# Mutating a nanobody against a TIGR04076 family protein

The target is a TIGR04076 family protein from Bacillota, or possibly one domain of it. The binder is a 124-residue nanobody.

Target sequence: MYRVKVTVESIAGECAAGCRIGDVFYYEDGSITVADARTRLCAYGLAAVIPYLAAYCRRGEAGDWIGGIERLACPDPANNVVFRLERSEA

Starting nanobody: QVQLQESGGGLVQAGESLRLSCAASGGTSSIINMGWFRQAPGKEREFVASILVSTGKSYAMDFVKGRFTISRDNSKNTLYLQMNSLKPEDTAVYYCAAYVPGPFGPPYPVSAYWGQGTQVTVSS

In silico complex, binder last:
């Protein structure tokens, strides 16, 4: 299983949840950890991306499509937050 | 395939202005947002500002608010960055970026497309 670092890379428009460029959280084995206790995570963004993070943690077969994903976008049509994903051996 | 071409960089004195342009071509109707990043020597690429294509609303980092203005001309598929009151610390290669939805639908995977960059050098 990989540990996934999720970083807010881009914000277009206005994020109502108050997220900031460079905010980081980690996904590992069903758990979310934040390094800064003041980090505010958008519930809509989390709900949309968690299934992908769960799949992204797994070691896939060679050529699996999930392993090629580097970025996920928030579903909010009034703002578009782009998360950059990095995974490492946990 | 989205293709991005920046222009407008150059050498200027502190306090002067530059306007960067980024012309987008190819698959441009699928772009969800466009923005500017910059990379100074020895540093990581840094987000500057971006604009949501559907609404025209923008977001910019506090360190450039009041000095830089991002805008987009829908008819020309061109993104702009107006840079006023330039400082030596603004010296960097400026990259245009566009985010495009992947084949798995929103809000899902997106691909980032980058231009080649345009050098901005601000001397004191």
């Amino acid at each position: 299983m990989y540990r996934v670092k999720v970083t807010v890379e881009s914000i277009a428009g206005e994020c109502a949840a108050g997220c900031r460029i460079g905010d980081v959280f980690y996904y590992e084995d069903g758990s979310i950890t934040v390094a800064d206790a003041r980090t505010r995570l958008c519930a809509y963004g989390l709900a949309a991306v968690i299934p992908y993070l769960a799949a992204y943690c797994r070691r896939g077969e060679a050529g699996d499509w999930i392993g090629g994903i580097e970025r996920l976008a928030c579903p909010d049509p009034a703002n578009n937050v782009v998360f950059r994903l990095e995974r490492s051996e946990a | 395939q989205v293709q991005l071409q920046e222009s407008g960089g150059g050498l200027v004195q502190a306090g002067e202005s530059l306007r960067l342009s980024c012309a987008a071509s190819g698959g441009t109707s699928s772009i969800i947002n466009m923005g500017w990043f910059r990379q100074a020597p020895g540093k990581e690429r840094e987000f500057v500002a971006s604009i949501l294509v559907s609404t025209g609303k923008s977001y910019a980092m506090d360190f450039v608010k009041g000095r830089f203005t991002i805008s987009r001309d829908n008819s020309k598929n061109t993104l702009y960055l107006q840079m006023n009151s330039l400082k030596p610390e603004d010296t960097a290669v400026y990259y245009c970026a566009a985010y495009v939805p992947g084949p798995f639908g929103p809000p899902y995977p997106v691909s980032a497309y980058w231009g080649q960059g345009t050098q901005v050098t601000v001397s004191s």

Numbering runs sequentially along each chain, without an antibody scheme. The target's site includes strand residues E9 to A12, R71 to A73, N79, N80 and V82, their neighbouring loops, and a helical surface bearing A48, Y52, W65 and G68.

All structures and binding changes here are computed predictions, not measurements. Each variant is compared with the parent sequence, meaning the best design so far.

## Y99R/Y108F/P109W/A112G

How should this CDR3 variant rank against the starting parent? Y99 hydrogen-bonds to target E9, and Y108 to the target's A73 backbone. P109 rests on target Y52, I69 and L72, and A112 on target R71.

It ranks far below in predicted binding, with no reliable pose. Losing the tyrosine at 99 or crowding position 109 could be responsible, but the mutations cannot be separated.

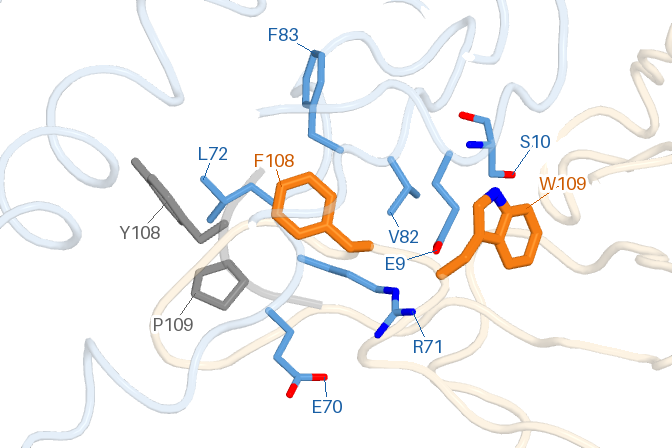
P109W and Y108F in an overlay near target R71 and L72, with old side chains gray, new ones orange and target residues blue. Each close-up shows one of several predicted models, with close polar atoms joined by dashes; a bond that most other predictions lack is treated as absent in the text.

## S58T

Is S58T predicted to bind better or worse? In CDR2, S58 only grazes target G13.

Neither: predicted binding is about the same, and the parent stays. Threonine also just brushes G13, so its extra methyl apparently finds little to do.

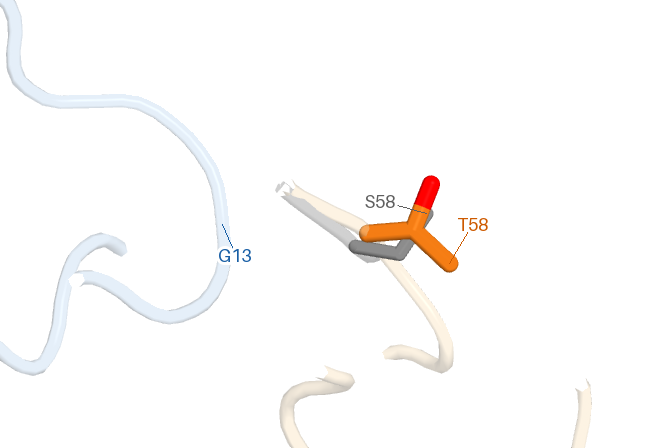
S58T beside target G13.

## P106V

Should I expect P106V to boost binding? This CDR3 proline makes no lasting target contact.

Yes, a boost is predicted, and this becomes the parent sequence. Valine settles against target Y52 and W65, while binder F104 gains target I69 and binder Y108 gains target A48. Covering the aromatic patch and seating the loop more closely probably both help.

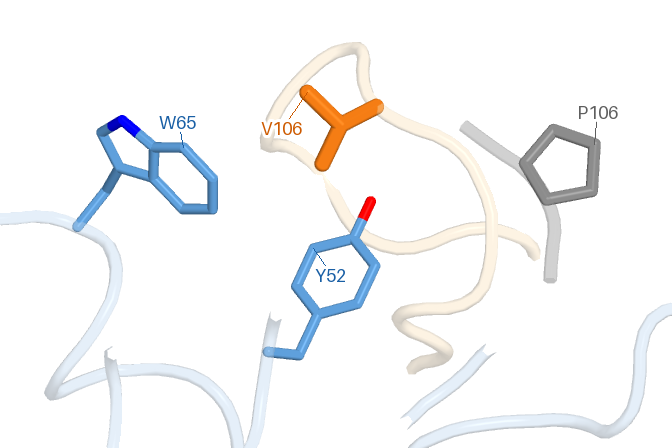
P106V in an overlay with target Y52 and W65.

## S50E/L52I/S54L/Y99E

What does this variant do to predicted affinity? S50 hydrogen-bonds to the target's I11 and A12 backbone, L52 touches target A12 and A78, S54 skims target P77, and Y99 bonds to target E9.

Predicted affinity falls sharply, and no dependable pose emerges. Glutamate at 99 might repel target E9, and at 50 might bury a charge, though neither is tested alone.

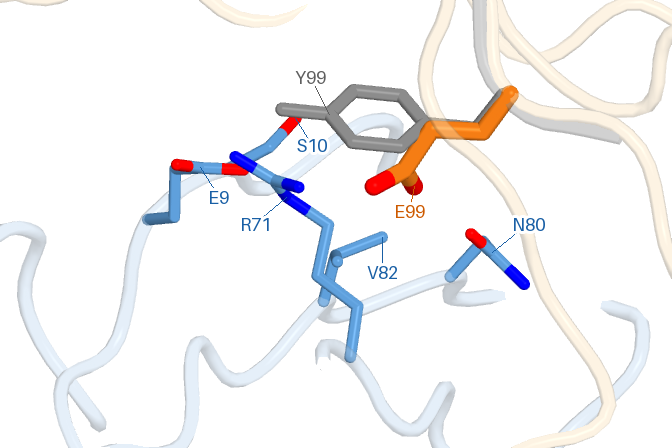
Y99E in an overlay near target E9, S10 and R71.

## K57S

Where does K57S rank? This CDR2 lysine has no consistent partner on the target.

It is predicted to be level with the parent, which is kept. Serine barely reaches target G13, suggesting that little is lost or gained.

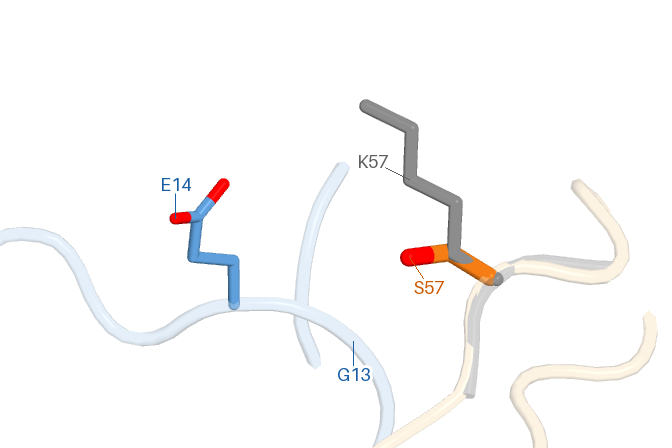
K57S near target G13 and E14.

## L52F/F104L/V106R/P107S

If I order this variant, is it expected to bind better or worse? L52 touches target A12 and A78. In CDR3, F104 covers target W65, G68 and I69, V106 meets target Y52 and W65, and P107's backbone bonds to target Y52.

Worse; predicted binding drops. F52 adds target N79 and N80, but L104 and R106 keep only target W65, and S107 loses the hydrogen bond. Thinner coverage of the helical surface may outweigh the CDR2 gain.

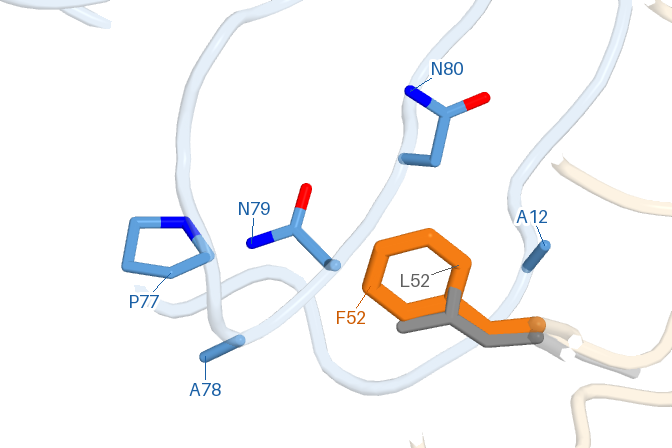
L52F among target A12, A78, N79 and N80.

## L52Y/S58G/Y59L/Y108F

Is a boost predicted here? L52 sits on target A12 and A78, S58 has no stable contact, and Y59 touches target I11. Y108 lies against target A48, Y52 and P75 and bonds to the target's A73 backbone.

No, expect a decline. The new tyrosine adds target P77, N79 and N80, G58 grazes target G13, and L59 and F108 keep their predecessors' partners. These contacts do not explain the loss.

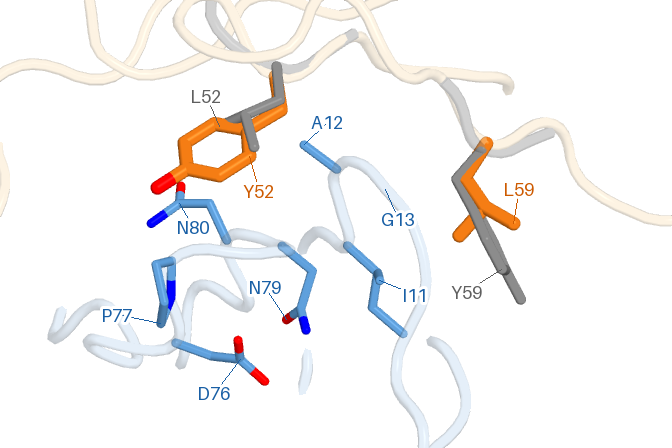
L52Y and Y59L near target I11, A12, P77 and N80.

## A112T

How does predicted affinity respond to A112T? This small CDR3 residue rests against target R71.

It falls. Threonine adds a hydrogen bond to R71, but binder Y99 loses its contact with that arginine. The new bond may not repay the disturbed packing.

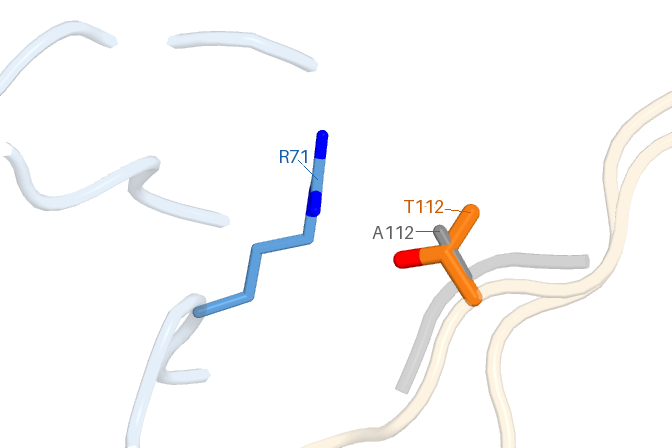
A112T beside target R71.

## I51T/L52Q/K57R/F104I

How should this variant be ranked? I51 grazes target A12, L52 touches target A12 and A78, K57 has no regular contact, and F104 covers target W65, G68 and I69.

Below the parent in predicted binding. Q52 bonds to target N80 and the target's A12 and P77 backbone, R57 reaches target A78, and T51 changes little. However, I104 leaves the target and CDR1's contacts shift. The new polar bonds may not compensate for the missing ring.

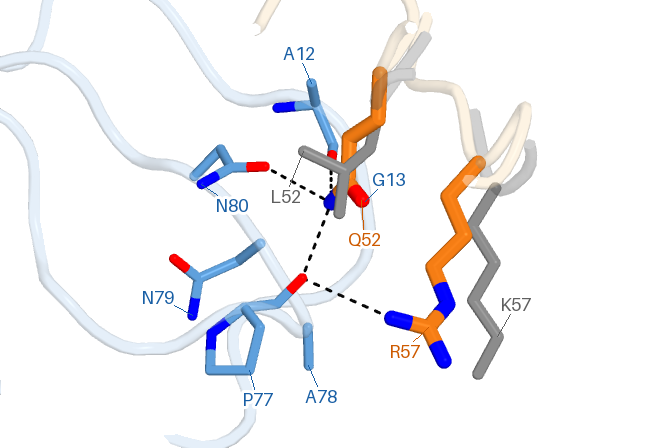
L52Q and K57R near target A12, P77, A78 and N80.

## L52F/Y99W/F104L/P109A

Is this variant predicted to bind better or worse? L52 touches target A12 and A78, and Y99 bonds to target E9 while contacting S10, R71 and V82. F104 and P109 cover the target patch around I69.

Worse, by prediction. F52 adds target N79 and N80, but W99 loses target E9 and R71, L104 disengages, and A109 keeps only target I69. The lost aromatic contacts are plausible causes, though none is isolated.

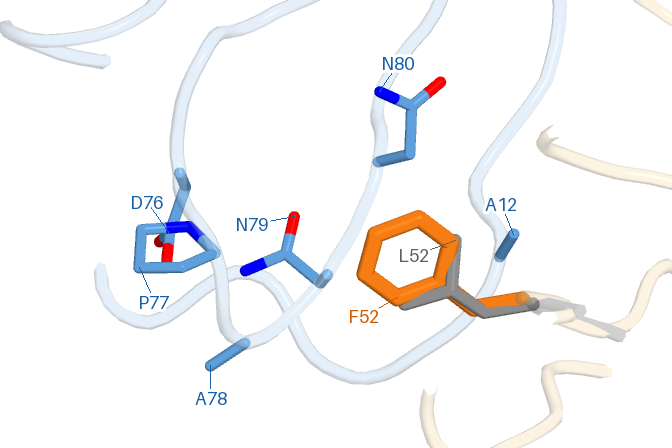
L52F near target A12, A78, N79 and N80.

## I32L/S50K/F104N/Y108N

Should I expect these mutations to strengthen binding? I32 touches target N80, and S50 bonds to the target's I11 and A12 backbone. F104 and Y108 lie on the target's helical surface.

No, expect a steep decline, with no trustworthy pose. Two rings give way to small polar groups and a long charged chain replaces serine; any of these might disrupt the fit.

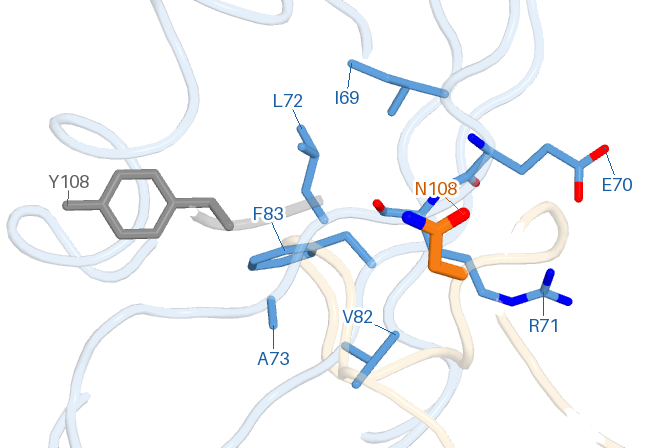
Y108N in an overlay near target R71, L72 and A73.

## Y99L/V106M/V110D/A112D

What happens to predicted affinity with this set? Y99, V110 and A112 all contact target R71, and V106 touches target Y52 and W65.

It falls a long way, and the binder cannot be placed with confidence. Aspartates might seem suited to an arginine, but this set also removes nonpolar packing around it and the hydroxyl that bonds to target E9.

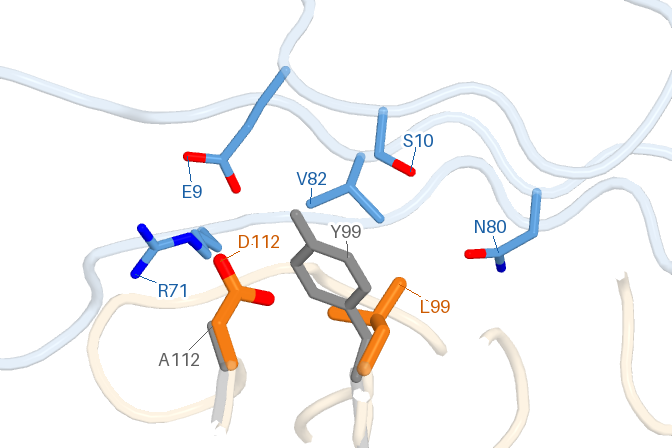
Y99L and A112D in an overlay near target E9 and R71.

## A112P

Where does A112P stand against the parent? The alanine nestles against target R71.

Below it in predicted binding. Proline still touches R71, but binder Y99 loses that contact and binder V106 loses target W65. As with threonine, a larger residue seems to unsettle its neighbours.

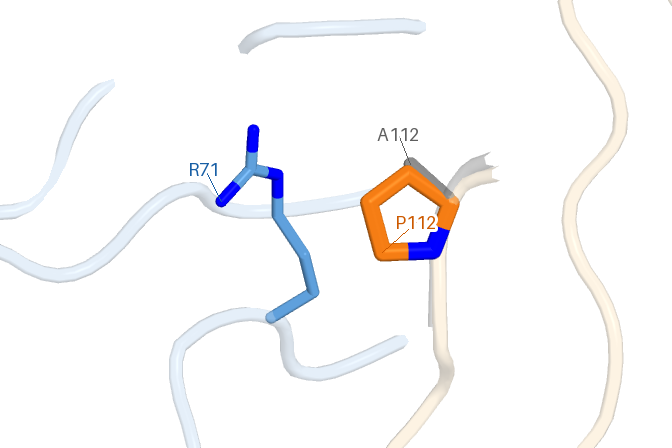
A112P beside target R71.

## P109V

Is P109V expected to bind better or worse? The proline contacts target Y52, I69 and L72.

Neither; the prediction is about the same, and the parent stays. Valine keeps those partners, suggesting that a compact nonpolar group serves as well as the ring.

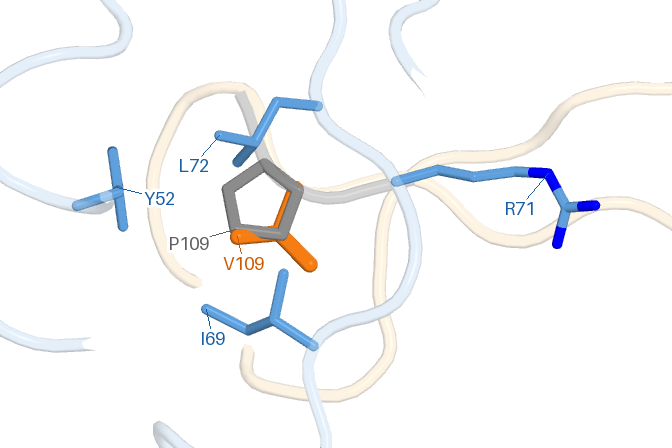
P109V against target Y52, I69 and L72.

## V110Y

Should I expect a boost from V110Y? V110 forms a backbone-to-backbone hydrogen bond with target R71 and packs against target R71 and A73.

No, expect no change; the parent is retained. Tyrosine keeps the backbone bond, trades R71 packing for target V82, and bonds to target N80. Elsewhere, binder N33 gains a bond to target S10, while binder I32 and P107 lose contacts. Gains and losses appear to cancel.

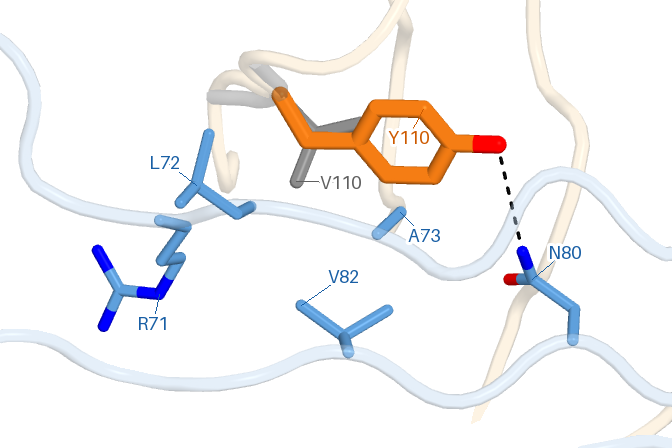
V110Y near target R71, A73, N80 and V82.

## S50I/K57Y/S58Y/F104W

How does predicted affinity change here? S50 bonds to the target's I11 and A12 backbone, K57 and S58 lack steady partners, and F104 covers target W65, G68 and I69.

It falls. W104 keeps that coverage, Y57 reaches target A78 and Y58 brushes target G13. I50 cannot make serine's hydrogen bonds, and binder I32, L52 and Y99 shed contacts. The missing hydroxyl is a likely, unproven contributor.

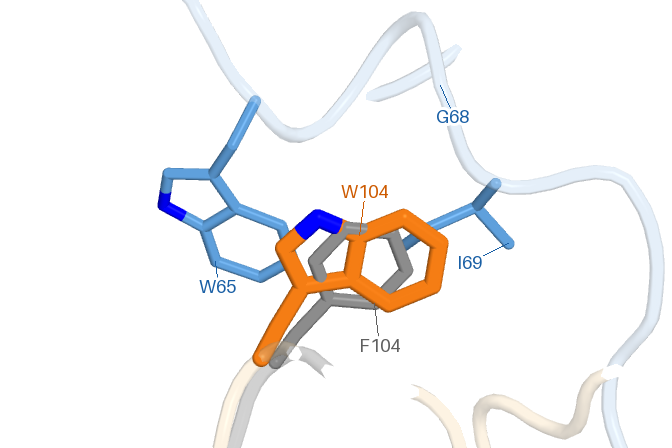
F104W against target W65, G68 and I69.

## V110L

How should V110L rank? The valine touches target R71 and A73, with its backbone bonded to R71.

Below the parent, by prediction. Leucine keeps the backbone bond and, like tyrosine, trades R71 packing for target V82. It offers no hydrogen bond to target N80, which may explain why it fares worse than tyrosine.

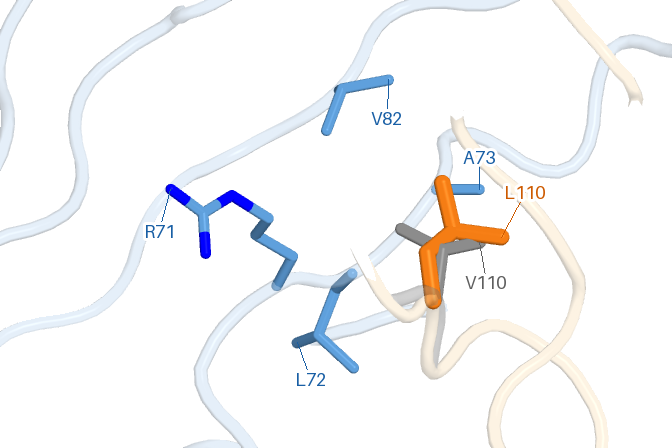
V110L near target R71, A73 and V82.

## S50P

Is S50P predicted to bind better or worse? The serine lies against target A12 and bonds to the target's I11 and A12 backbone.

Much worse, by prediction, with no credible pose. This lone mutation shows that the position is sensitive. Proline removes the hydroxyl and may also distort the binder's own strand.

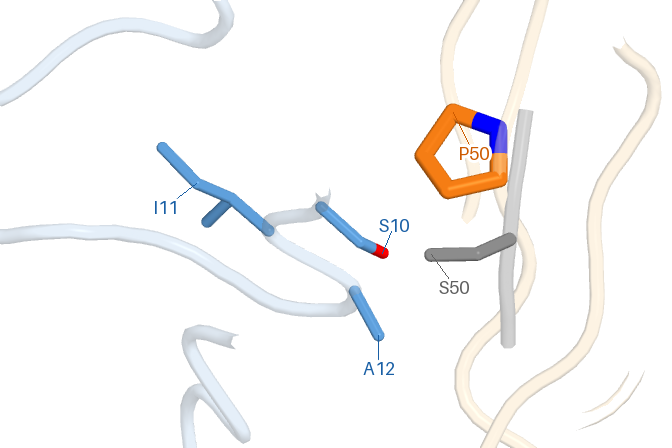
S50P in an overlay near target S10, I11 and A12.

## N33S/S58T/V106R/P109A

Should I expect this combination to boost binding? In CDR1, N33 touches target A12 and bonds to target N80. S58 has no stable contact, V106 meets target Y52 and W65, and P109 meets target Y52, I69 and L72.

Yes, a boost is predicted, and the variant becomes the parent. S33 bonds to and packs against target N80, while T58 grazes target G13. R106 spans target Y52, W65 and I69, and A109 keeps only I69. Binder L52 shifts from target A78 to G13 and N79, and binder K57 reaches target E14.

Alanine may leave room for arginine to lie across the aromatic patch. Yet V106R and P109A each appeared in a weaker-ranked variant, and S58T was neutral alone, so the credit belongs to the combination.

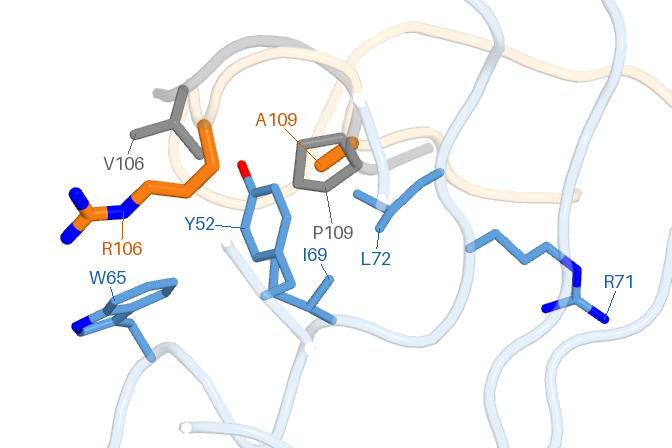
P109A and V106R near target Y52, W65, I69 and L72.

## What this target wants from a binder

The best design overall carries N33S/S58T/P106R/P109A relative to the start. It is predicted to bind better than the starting nanobody, with a moderately confident interface.

Final nanobody: QVQLQESGGGLVQAGESLRLSCAASGGTSSIISMGWFRQAPGKEREFVASILVSTGKTYAMDFVKGRFTISRDNSKNTLYLQMNSLKPEDTAVYYCAAYVPGPFGRPYAVSAYWGQGTQVTVSS

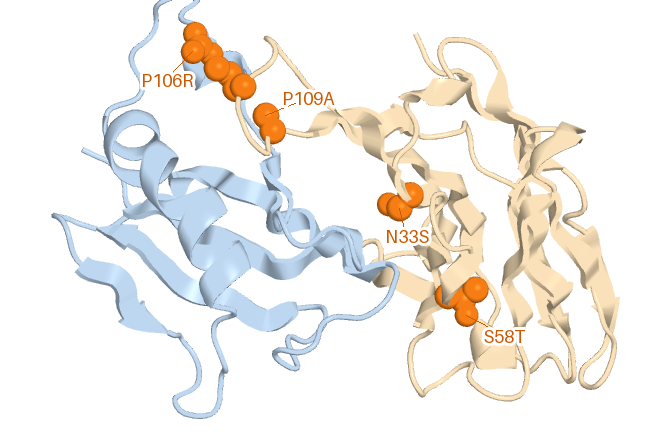
The final complex, with the target pale blue, the binder pale orange and side chains that differ from the start as orange spheres.

On the target's helical surface, the predictions favor coverage of Y52, W65 and I69. That means an aromatic residue at binder position 104, a side chain at 106 that reaches the patch, and a compact one at 109. Valine helps at 106 by itself, whereas arginine's support comes only from the final combination.

Along the target's strands, they favor keeping the backbone bonds from binder Y108 and V110 to target A73 and R71. Alanine suits position 112, and valine or tyrosine suits 110. Binder Y99 pairs a ring with a hydroxyl for target E9, binder S50 offers a small donor to the target backbone, and serine or asparagine at 33 bonds to target N80. Positions 57 and 58 tolerate the single mutations tried, although binder K57 ends in a salt bridge with target E14.

The predictions argue against proline at 50, threonine or proline at 112, and leucine at 110. Every variant replacing binder S50, L52, Y99 or F104 also ranks lower, though mostly with other mutations present. Extra contacts at one position are a poor guide when neighbouring residues lose theirs.